A nanobody against a YCII-related domain protein

We start with a 125-residue nanobody that sits across helix and strand surfaces of its target, a YCII-related domain-containing protein from Actinomycetota. Every structure and binding change here is computed, with nothing measured in the lab.

The target: MKYAMLIYGDDSQWVDLPGEEKVKLRAEEMPRWVALFEELQKADPDVSGHELDGRTTAKVVRVRDGERIVTDGPFAETKEVVGGVFLADLPDLDEAIRLASQIPVAEMGSIEIRPVVQ

The starting binder: QVQLVESGGGSVQAGGSLRLSCAASGKTYEIFSMGWFRQAPGKEREGVAALVADGTKTYYADSVKGRFTVSLDNAKNTVYLQMNSLKPEDTALYYCAASRNLIFINLKPDQYGYWGQGTQVTVSA

Co-folded model of the target and the binder:
């Protein structure tokens, strides 16, 4: 079954750091990301996903009474915003939960898992 | 911004070797992976080899595994592709690519935001 995994995190600790320091902190997670991707690719060789840019690049678009409304920032007022998405074909929800718990962000943020309508 | 410039392409007979270089400049500290891609006429661009920017992990297409080696010289911000035992089917335009994406390091072109102009490799029978 195909699942979407939405990665939610609070990027406030990293957004203002000098570039080299930011890279160093993110690089400390790299072995865990590499191990996770190897498992995902074994389960689904066509696994897809993307890292999203920070919350300040977000736009929210609504249409109300035929009028387009555009606002800055993420949809909800929360400390956690979506920073990544995976689509993976996995055996069941238990396996999706197991893999999601290995995502480094899961320790400080949240991973939302939903089956893809097919 | 990151700029990538490839060099080292050329013509060689089957069984020969070439070494491609890719010099990166600009905000290179934002790069988490670099890779080599190729495109033969009439075909889709395909991944050849990639590495994690700290040099700890490499990925190879099955068609080049054992023949090609990707490596990194951090002091020069330069990635290399050593191509040995070249075959006519390796003939293609070879591109260097780089990604800021930590989450998804692989051989798929859609994960890479920075691209060079390409260097031609031609392998004659």
């Amino acid at each position: 079954m195909k699942y979407a995994m939405l990665i939610y995190g609070d990027d406030s600790q990293w957004v203002d750091l000098p570039g080299e320091e930011k890279v160093k902190l993110r690089a400390e997670e790299m072995p865990r990301w590499v191990a996770l991707f190897e498992e995902l690719q074994k389960a689904d060789p066509d696994v897809s996903g993307h890292e999203l840019d920070g919350r300040t690049t977000a736009k929210v678009v609504r249409v109300r009474d035929g009028e387009r409304i555009v606002t800055d920032g993420p949809f909800a007022e929360t400390k956690e915003v979506v920073g990544g998405v995976f689509l993976a074909d996995l055996p069941d929800l238990d396996e999706a939960i197991r893999l999601a718990s290995q995502i480094p962000v899961a320790e400080m943020g949240s991973i939302e898992i939903r089956p893809v309508v097919q | 911004q990151v700029q990538l410039v490839e060099s080292g392409g050329g013509s060689v007979q089957a069984g020969g070797s070439l070494r491609l270089s890719c010099a990166a400049s600009g905000k290179t500290y934002e790069i988490f992976s670099m890779g080599w891609f190729r495109q033969a006429p009439g075909k889709e661009r395909e991944g050849v080899a990639a590495l994690v920017a700290d040099g700890t992990k490499t990925y190879y297409a099955d068609s080049v595994k054992g023949r090609f080696t990707v490596s990194l010289d951090n002091a020069k911000n330069t990635v290399y592709l050593q191509m040995n035992s070249l075959k006519p089917e390796d003939t293609a335009l070879y591109y260097c690519a780089a990604s800021r994406n930590l989450i998804f390091i692989n051989l798929k072109p859609d994960q890479y935001g920075y691209w060079g102009q390409g260097t031609q490799v031609t392998v004659s029978a």

Numbering is sequential along each chain. Two binder loops, CDR1 and CDR2, lie along the target's helical residues. In the third, CDR3, Leu102 and Ile103 meet target Trp33, while Phe104 rests on target Phe37 and Phe86.

Our first mutant, leucine 102 to glycine with isoleucine 103 to valine, is expected to bind more weakly than the start. Glycine keeps the backbone hydrogen bond to target Glu51 but loses the packing on Arg26, Met30 and Trp33, and valine reaches only Trp33. The smaller side chains probably leave space unfilled.

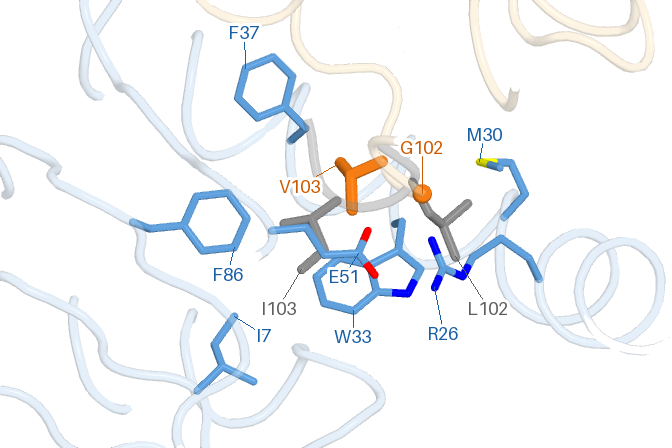
Leucine 102 to glycine and isoleucine 103 to valine, old side chains gray and new orange, with target residues including Trp33 in blue. Each close-up shows one of several predicted models, with close polar atoms joined by dashes; some don't hold up in repeat predictions, and the text doesn't count them.

With glutamate 30 to serine and aspartate 110 to leucine, the predicted hold on the target loosens sharply. Glu30 only grazed target Val23, and Asp110 lay against target His50. The mutant cannot be placed reliably, so contacts offer no explanation.

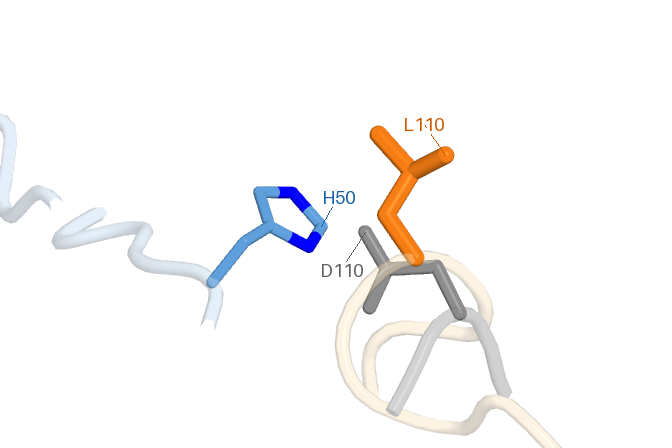
Aspartate 110 to leucine, beside target His50.

Compared with the start, the binder carrying serine 33 to tyrosine, phenylalanine 104 to glycine and isoleucine 105 to phenylalanine gains predicted affinity. Gly104 gives up most of the old ring's packing, but Tyr33 now reaches target Met30 and Val34, and Phe105 also meets Val34. Binder Asn101 gains hydrogen bonds to the target backbone at Gly49 and Glu51. We cannot divide the credit, and all three changes enter the running best.

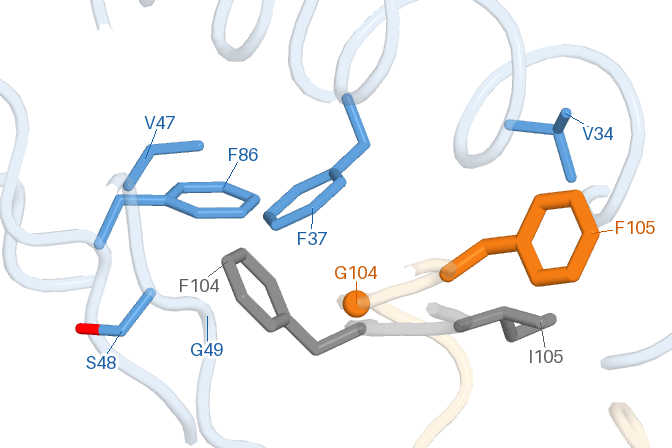
Phenylalanine 104 to glycine and isoleucine 105 to phenylalanine, near target Val34 and Phe37.

Modelling says that aspartate 54 to leucine, tyrosine 59 to tryptophan and phenylalanine 105 to tyrosine weaken the interface. In CDR2, Leu54 still meets target Met30, while Trp59 trades a hydrogen bond to target Gln41 for packing on Val34. Tyr105 makes only glancing contact, which may add to the cost.

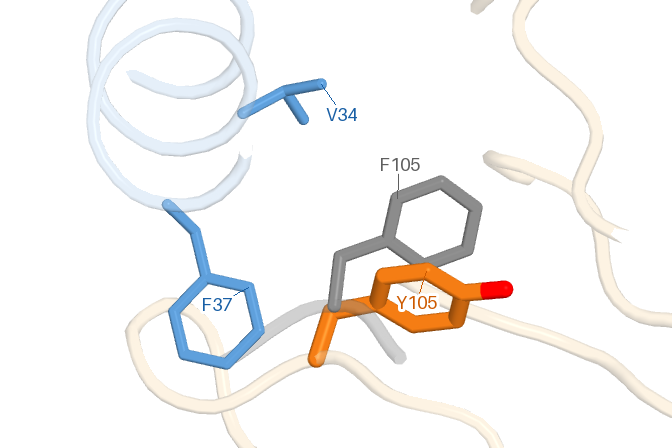
Phenylalanine 105 to tyrosine, near target Val34 and Phe37.

The mutant with isoleucine 103 to asparagine and asparagine 106 to threonine is expected to bind far more weakly than the running best. Asn103 bonds to the backbone of target Gly49 but leaves Trp33 and Phe86, and Thr106 loses target Phe37. A small polar amide probably suits these aromatic surroundings poorly.

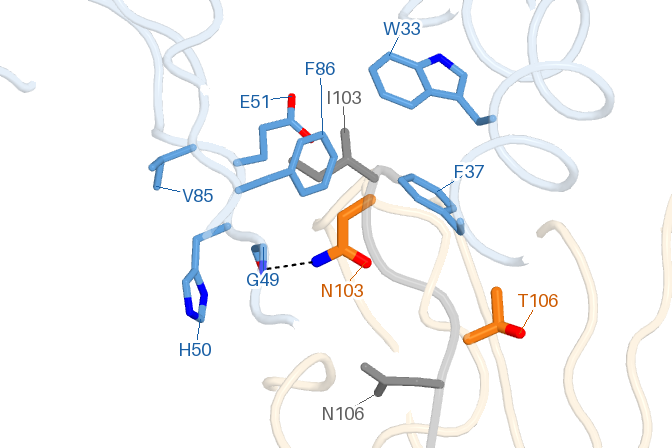
Isoleucine 103 to asparagine and asparagine 106 to threonine, near target Trp33, Phe37 and Phe86.

With tyrosine 29 to aspartate and phenylalanine 105 to isoleucine, the modelled hold loosens. Tyr29 covered target Glu20 and Val23, whereas aspartate hardly reaches Val23 and may be repelled by Glu20. Ile105 moves from target Val34 to Phe37, Val47 and Ser48.

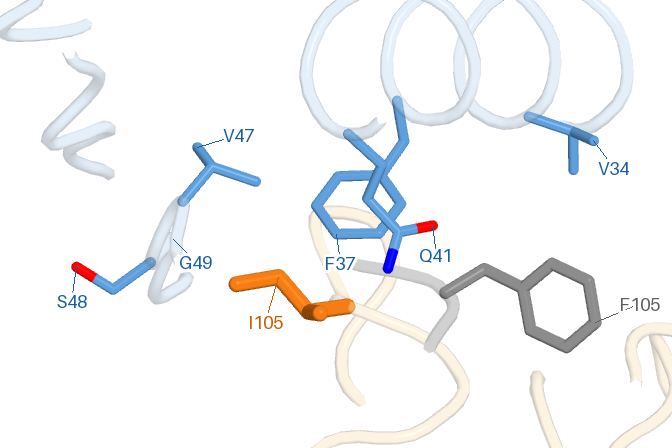
Phenylalanine 105 to isoleucine, near target Val34, Phe37 and Val47.

Against the running best, the binder carrying aspartate 54 to leucine and leucine 102 to phenylalanine loses predicted affinity. Both positions let go of target Met30. Leu54 settles on target Val23 and Ala27 just as binder Phe32 loses them, suggesting competition for one patch.

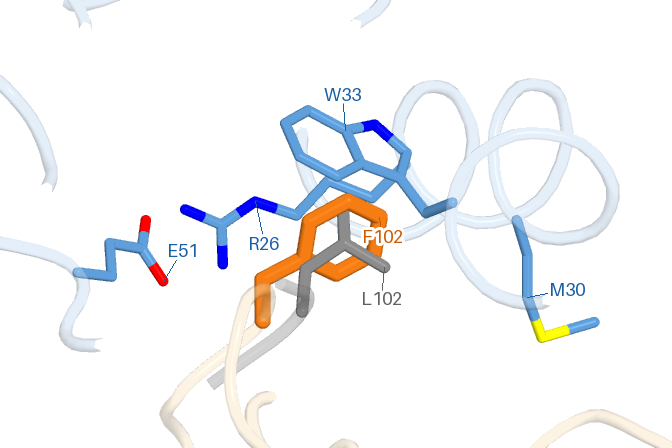
Leucine 102 to phenylalanine, near target Arg26, Met30 and Trp33.

Modelling says that tyrosine 29 to phenylalanine, threonine 58 to serine and phenylalanine 105 to isoleucine weaken the interface. Phe29 keeps tyrosine's partners, and position 58 has no lasting contact either way. Binder residues 105 and 33 both leave target Val34, a possible cause.

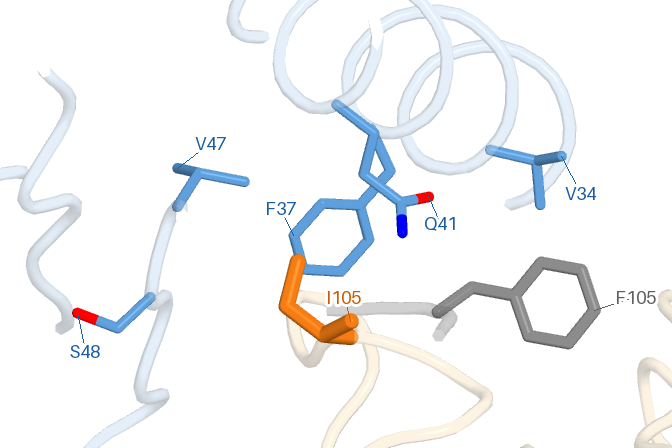
Phenylalanine 105 to isoleucine, with target Val34, Phe37 and Val47.

The mutant with leucine 102 to phenylalanine and isoleucine 103 to leucine is expected to bind more strongly than the running best. Both residues keep their partners and add target Trp14, and Leu103 also reaches target Ile7 and Gly84. Leucine branches farther from the backbone, which may let it sit deeper. We carry both forward, noting that Phe102 has also appeared in a losing pair, so context matters.

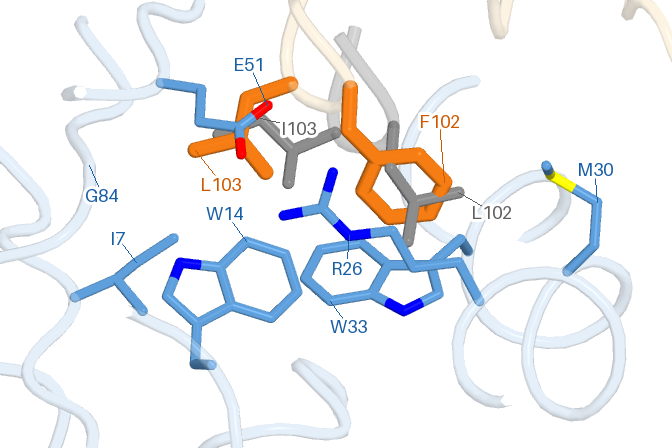
Leucine 102 to phenylalanine and isoleucine 103 to leucine, near target Ile7, Trp14 and Trp33.

With asparagine 101 to glutamate and leucine 103 to phenylalanine, the predicted hold loosens. Phe103 keeps most of leucine's contacts. Glu101 gains a hydrogen bond to target His50 but loses the one to the Gly49 backbone, perhaps because a carboxylate cannot donate hydrogen bonds as an amide does.

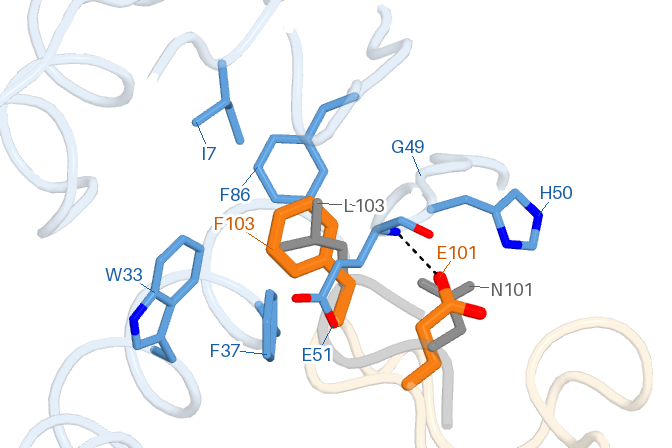
Asparagine 101 to glutamate and leucine 103 to phenylalanine, near target Gly49, His50 and Glu51.

Compared with the running best, the binder carrying valine 52 to tyrosine and asparagine 101 to arginine shows a large loss of predicted affinity. Tyr52 leaves target Met30 for sites farther along the helix, and Arg101 loses asparagine's bonds to the target backbone. The binder shifts, possibly to accommodate the bulk, and its Leu103 loses target Ile7 and Gly84.

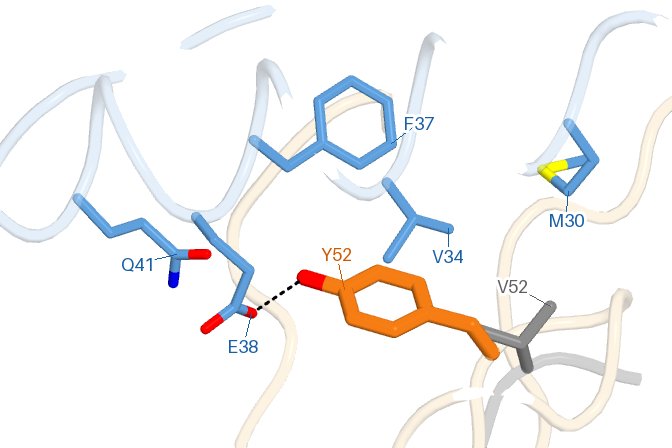
Valine 52 to tyrosine, near target Met30, Val34, Glu38 and Gln41.

Modelling says that phenylalanine 102 to leucine, leucine 103 to methionine and phenylalanine 105 to isoleucine weaken the interface. The first two keep most contacts but lose target Trp14. By now Phe105 spans the target's helix and strands, from Phe37 and Leu40 to Val47 and Phe86. Isoleucine reaches only Val34 and Phe37, probably underfilling that site.

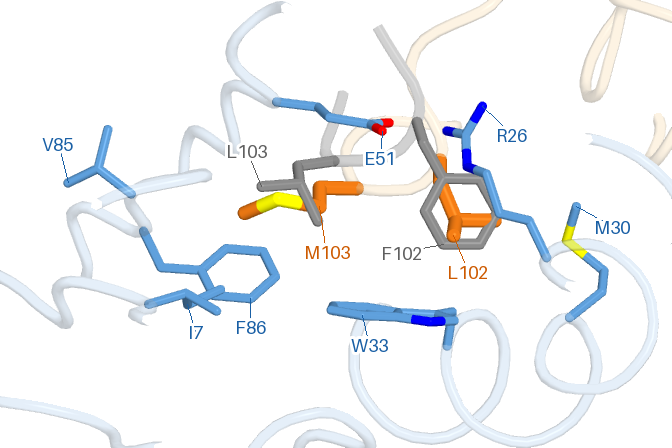
Phenylalanine 102 to leucine and leucine 103 to methionine, near target Met30, Trp33 and Phe86.

The mutant with asparagine 101 to glycine and leucine 103 to isoleucine is expected to bind far more weakly. Glycine has no side chain to bond with the target strand, and isoleucine loses target Ile7, Trp14, Trp33 and Gly84. The loop seems to lose polar and hydrophobic anchoring together.

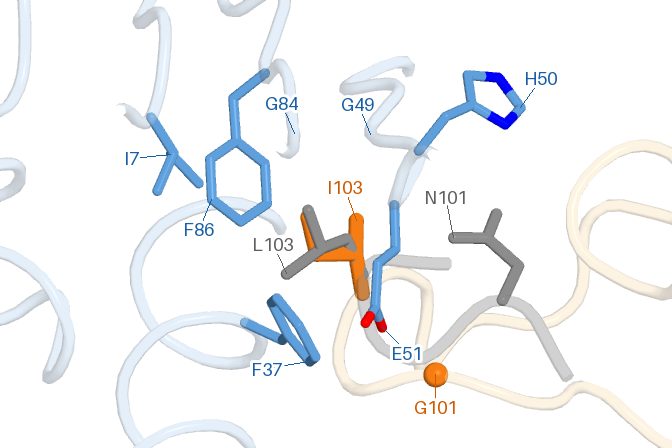
Asparagine 101 to glycine and leucine 103 to isoleucine, near target Ile7, Gly49 and Glu51.

With tyrosine 59 to arginine and leucine 103 to tyrosine, the predicted hold is essentially unchanged. Arg59 hydrogen-bonds to target Gln41, and Tyr103 retains nearly all of leucine's partners, so that pocket apparently has room for a ring. The running best stays as it is.

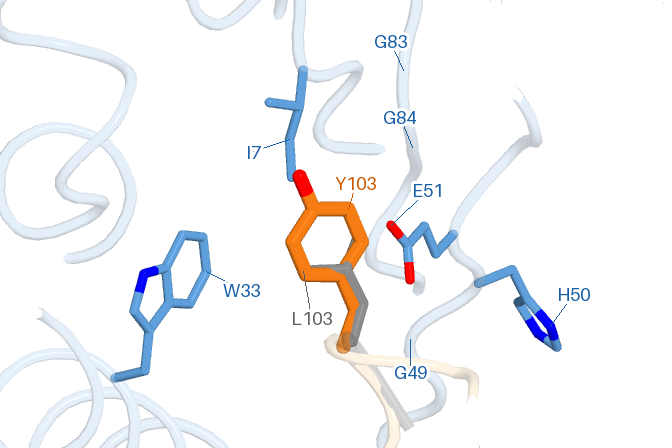
Leucine 103 to tyrosine, near target Ile7, Trp33 and Gly84.

Against the running best, the binder carrying tyrosine 29 to phenylalanine and phenylalanine 32 to tyrosine gains predicted affinity. Phe29 lies on target Gly19 and Glu20. Tyr32 keeps the ring's packing and adds a hydrogen bond to target Arg26, plausibly through its hydroxyl, while binder Tyr59 gains one to target Glu38. Both changes carry forward.

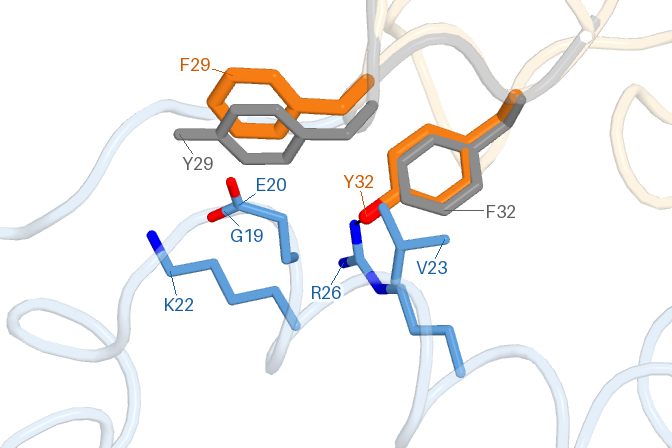
Tyrosine 29 to phenylalanine and phenylalanine 32 to tyrosine, near target Glu20, Val23 and Arg26.

Modelling says that tyrosine 32 to asparagine and aspartate 54 to leucine greatly weaken the interface. Asn32 merely brushes target Arg26, losing the hydrogen bond and the packing on Val23. Leu54 meets target Arg26 and Met30, apparently without making up for the ring.

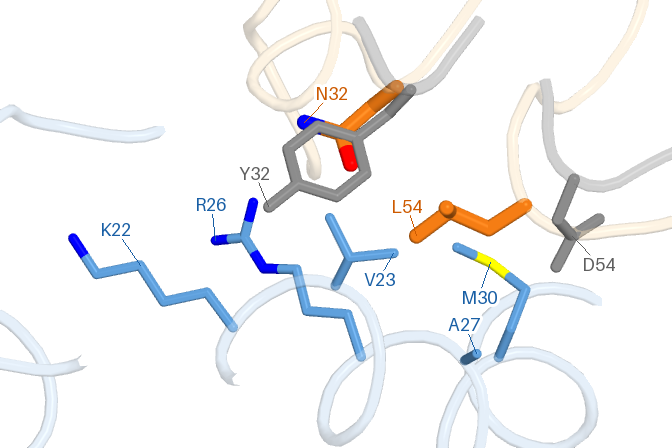
Tyrosine 32 to asparagine and aspartate 54 to leucine, near target Val23, Arg26 and Met30.

The mutant with tyrosine 32 to asparagine and phenylalanine 105 to isoleucine is expected to bind more weakly. Asn32 leaves target Val23 and Arg26 for Met30, and Ile105 only skims target Phe37 and Gln41. Lost aromatic packing is the likely reason.

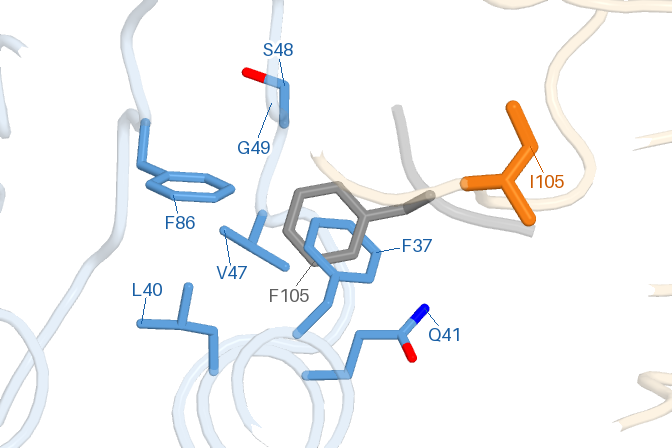
Phenylalanine 105 to isoleucine, near target Phe37, Leu40 and Phe86.

With lysine 57 to tryptophan and phenylalanine 105 to isoleucine, the predicted hold loosens. Neutral Trp57 touches target Glu38 but cannot form lysine's salt bridge, and binder Tyr59 loses its bond there too. Ile105 again covers only part of phenylalanine's site, so either change could contribute.

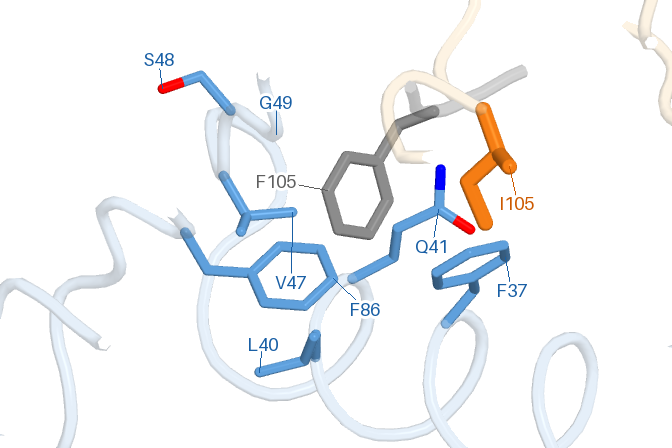
Phenylalanine 105 to isoleucine, with target Phe37, Gln41 and Val47.

That leaves our best design, which differs from the start by Phe29, Tyr32, Tyr33, Phe102, Leu103, Gly104 and Phe105. It is predicted to bind far better, with a confidently modelled interface.

Its sequence: QVQLVESGGGSVQAGGSLRLSCAASGKTFEIYYMGWFRQAPGKEREGVAALVADGTKTYYADSVKGRFTVSLDNAKNTVYLQMNSLKPEDTALYYCAASRNFLGFNLKPDQYGYWGQGTQVTVSA

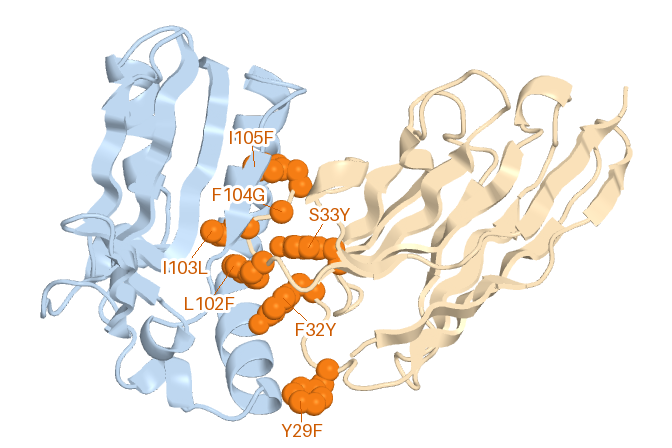
The final complex, target pale blue and binder pale orange, with side chains that differ from the start as orange spheres.

So what does this target want? The predictions favor large hydrophobic side chains in CDR3: phenylalanine at 102 against target Arg26, Met30 and Trp33, leucine at 103 among target Ile7, Trp33 and Phe86, and phenylalanine at 105 between target Phe37 and Val47. Tyrosine also seems tolerated at 103. Beside them, they favor asparagine at 101, bonding to the target strand's backbone. Along the helix, they favor rings at binder positions 29 and 32, the latter bonding to target Arg26, with binder Lys57 and Tyr59 engaging target Glu38.

They disfavor small or small polar side chains at 102 and 103, replacing binder Asn101, asparagine at 32, leucine at 54 and isoleucine at 105. Each of those came with other changes, so the warnings describe patterns across mutants rather than isolated effects.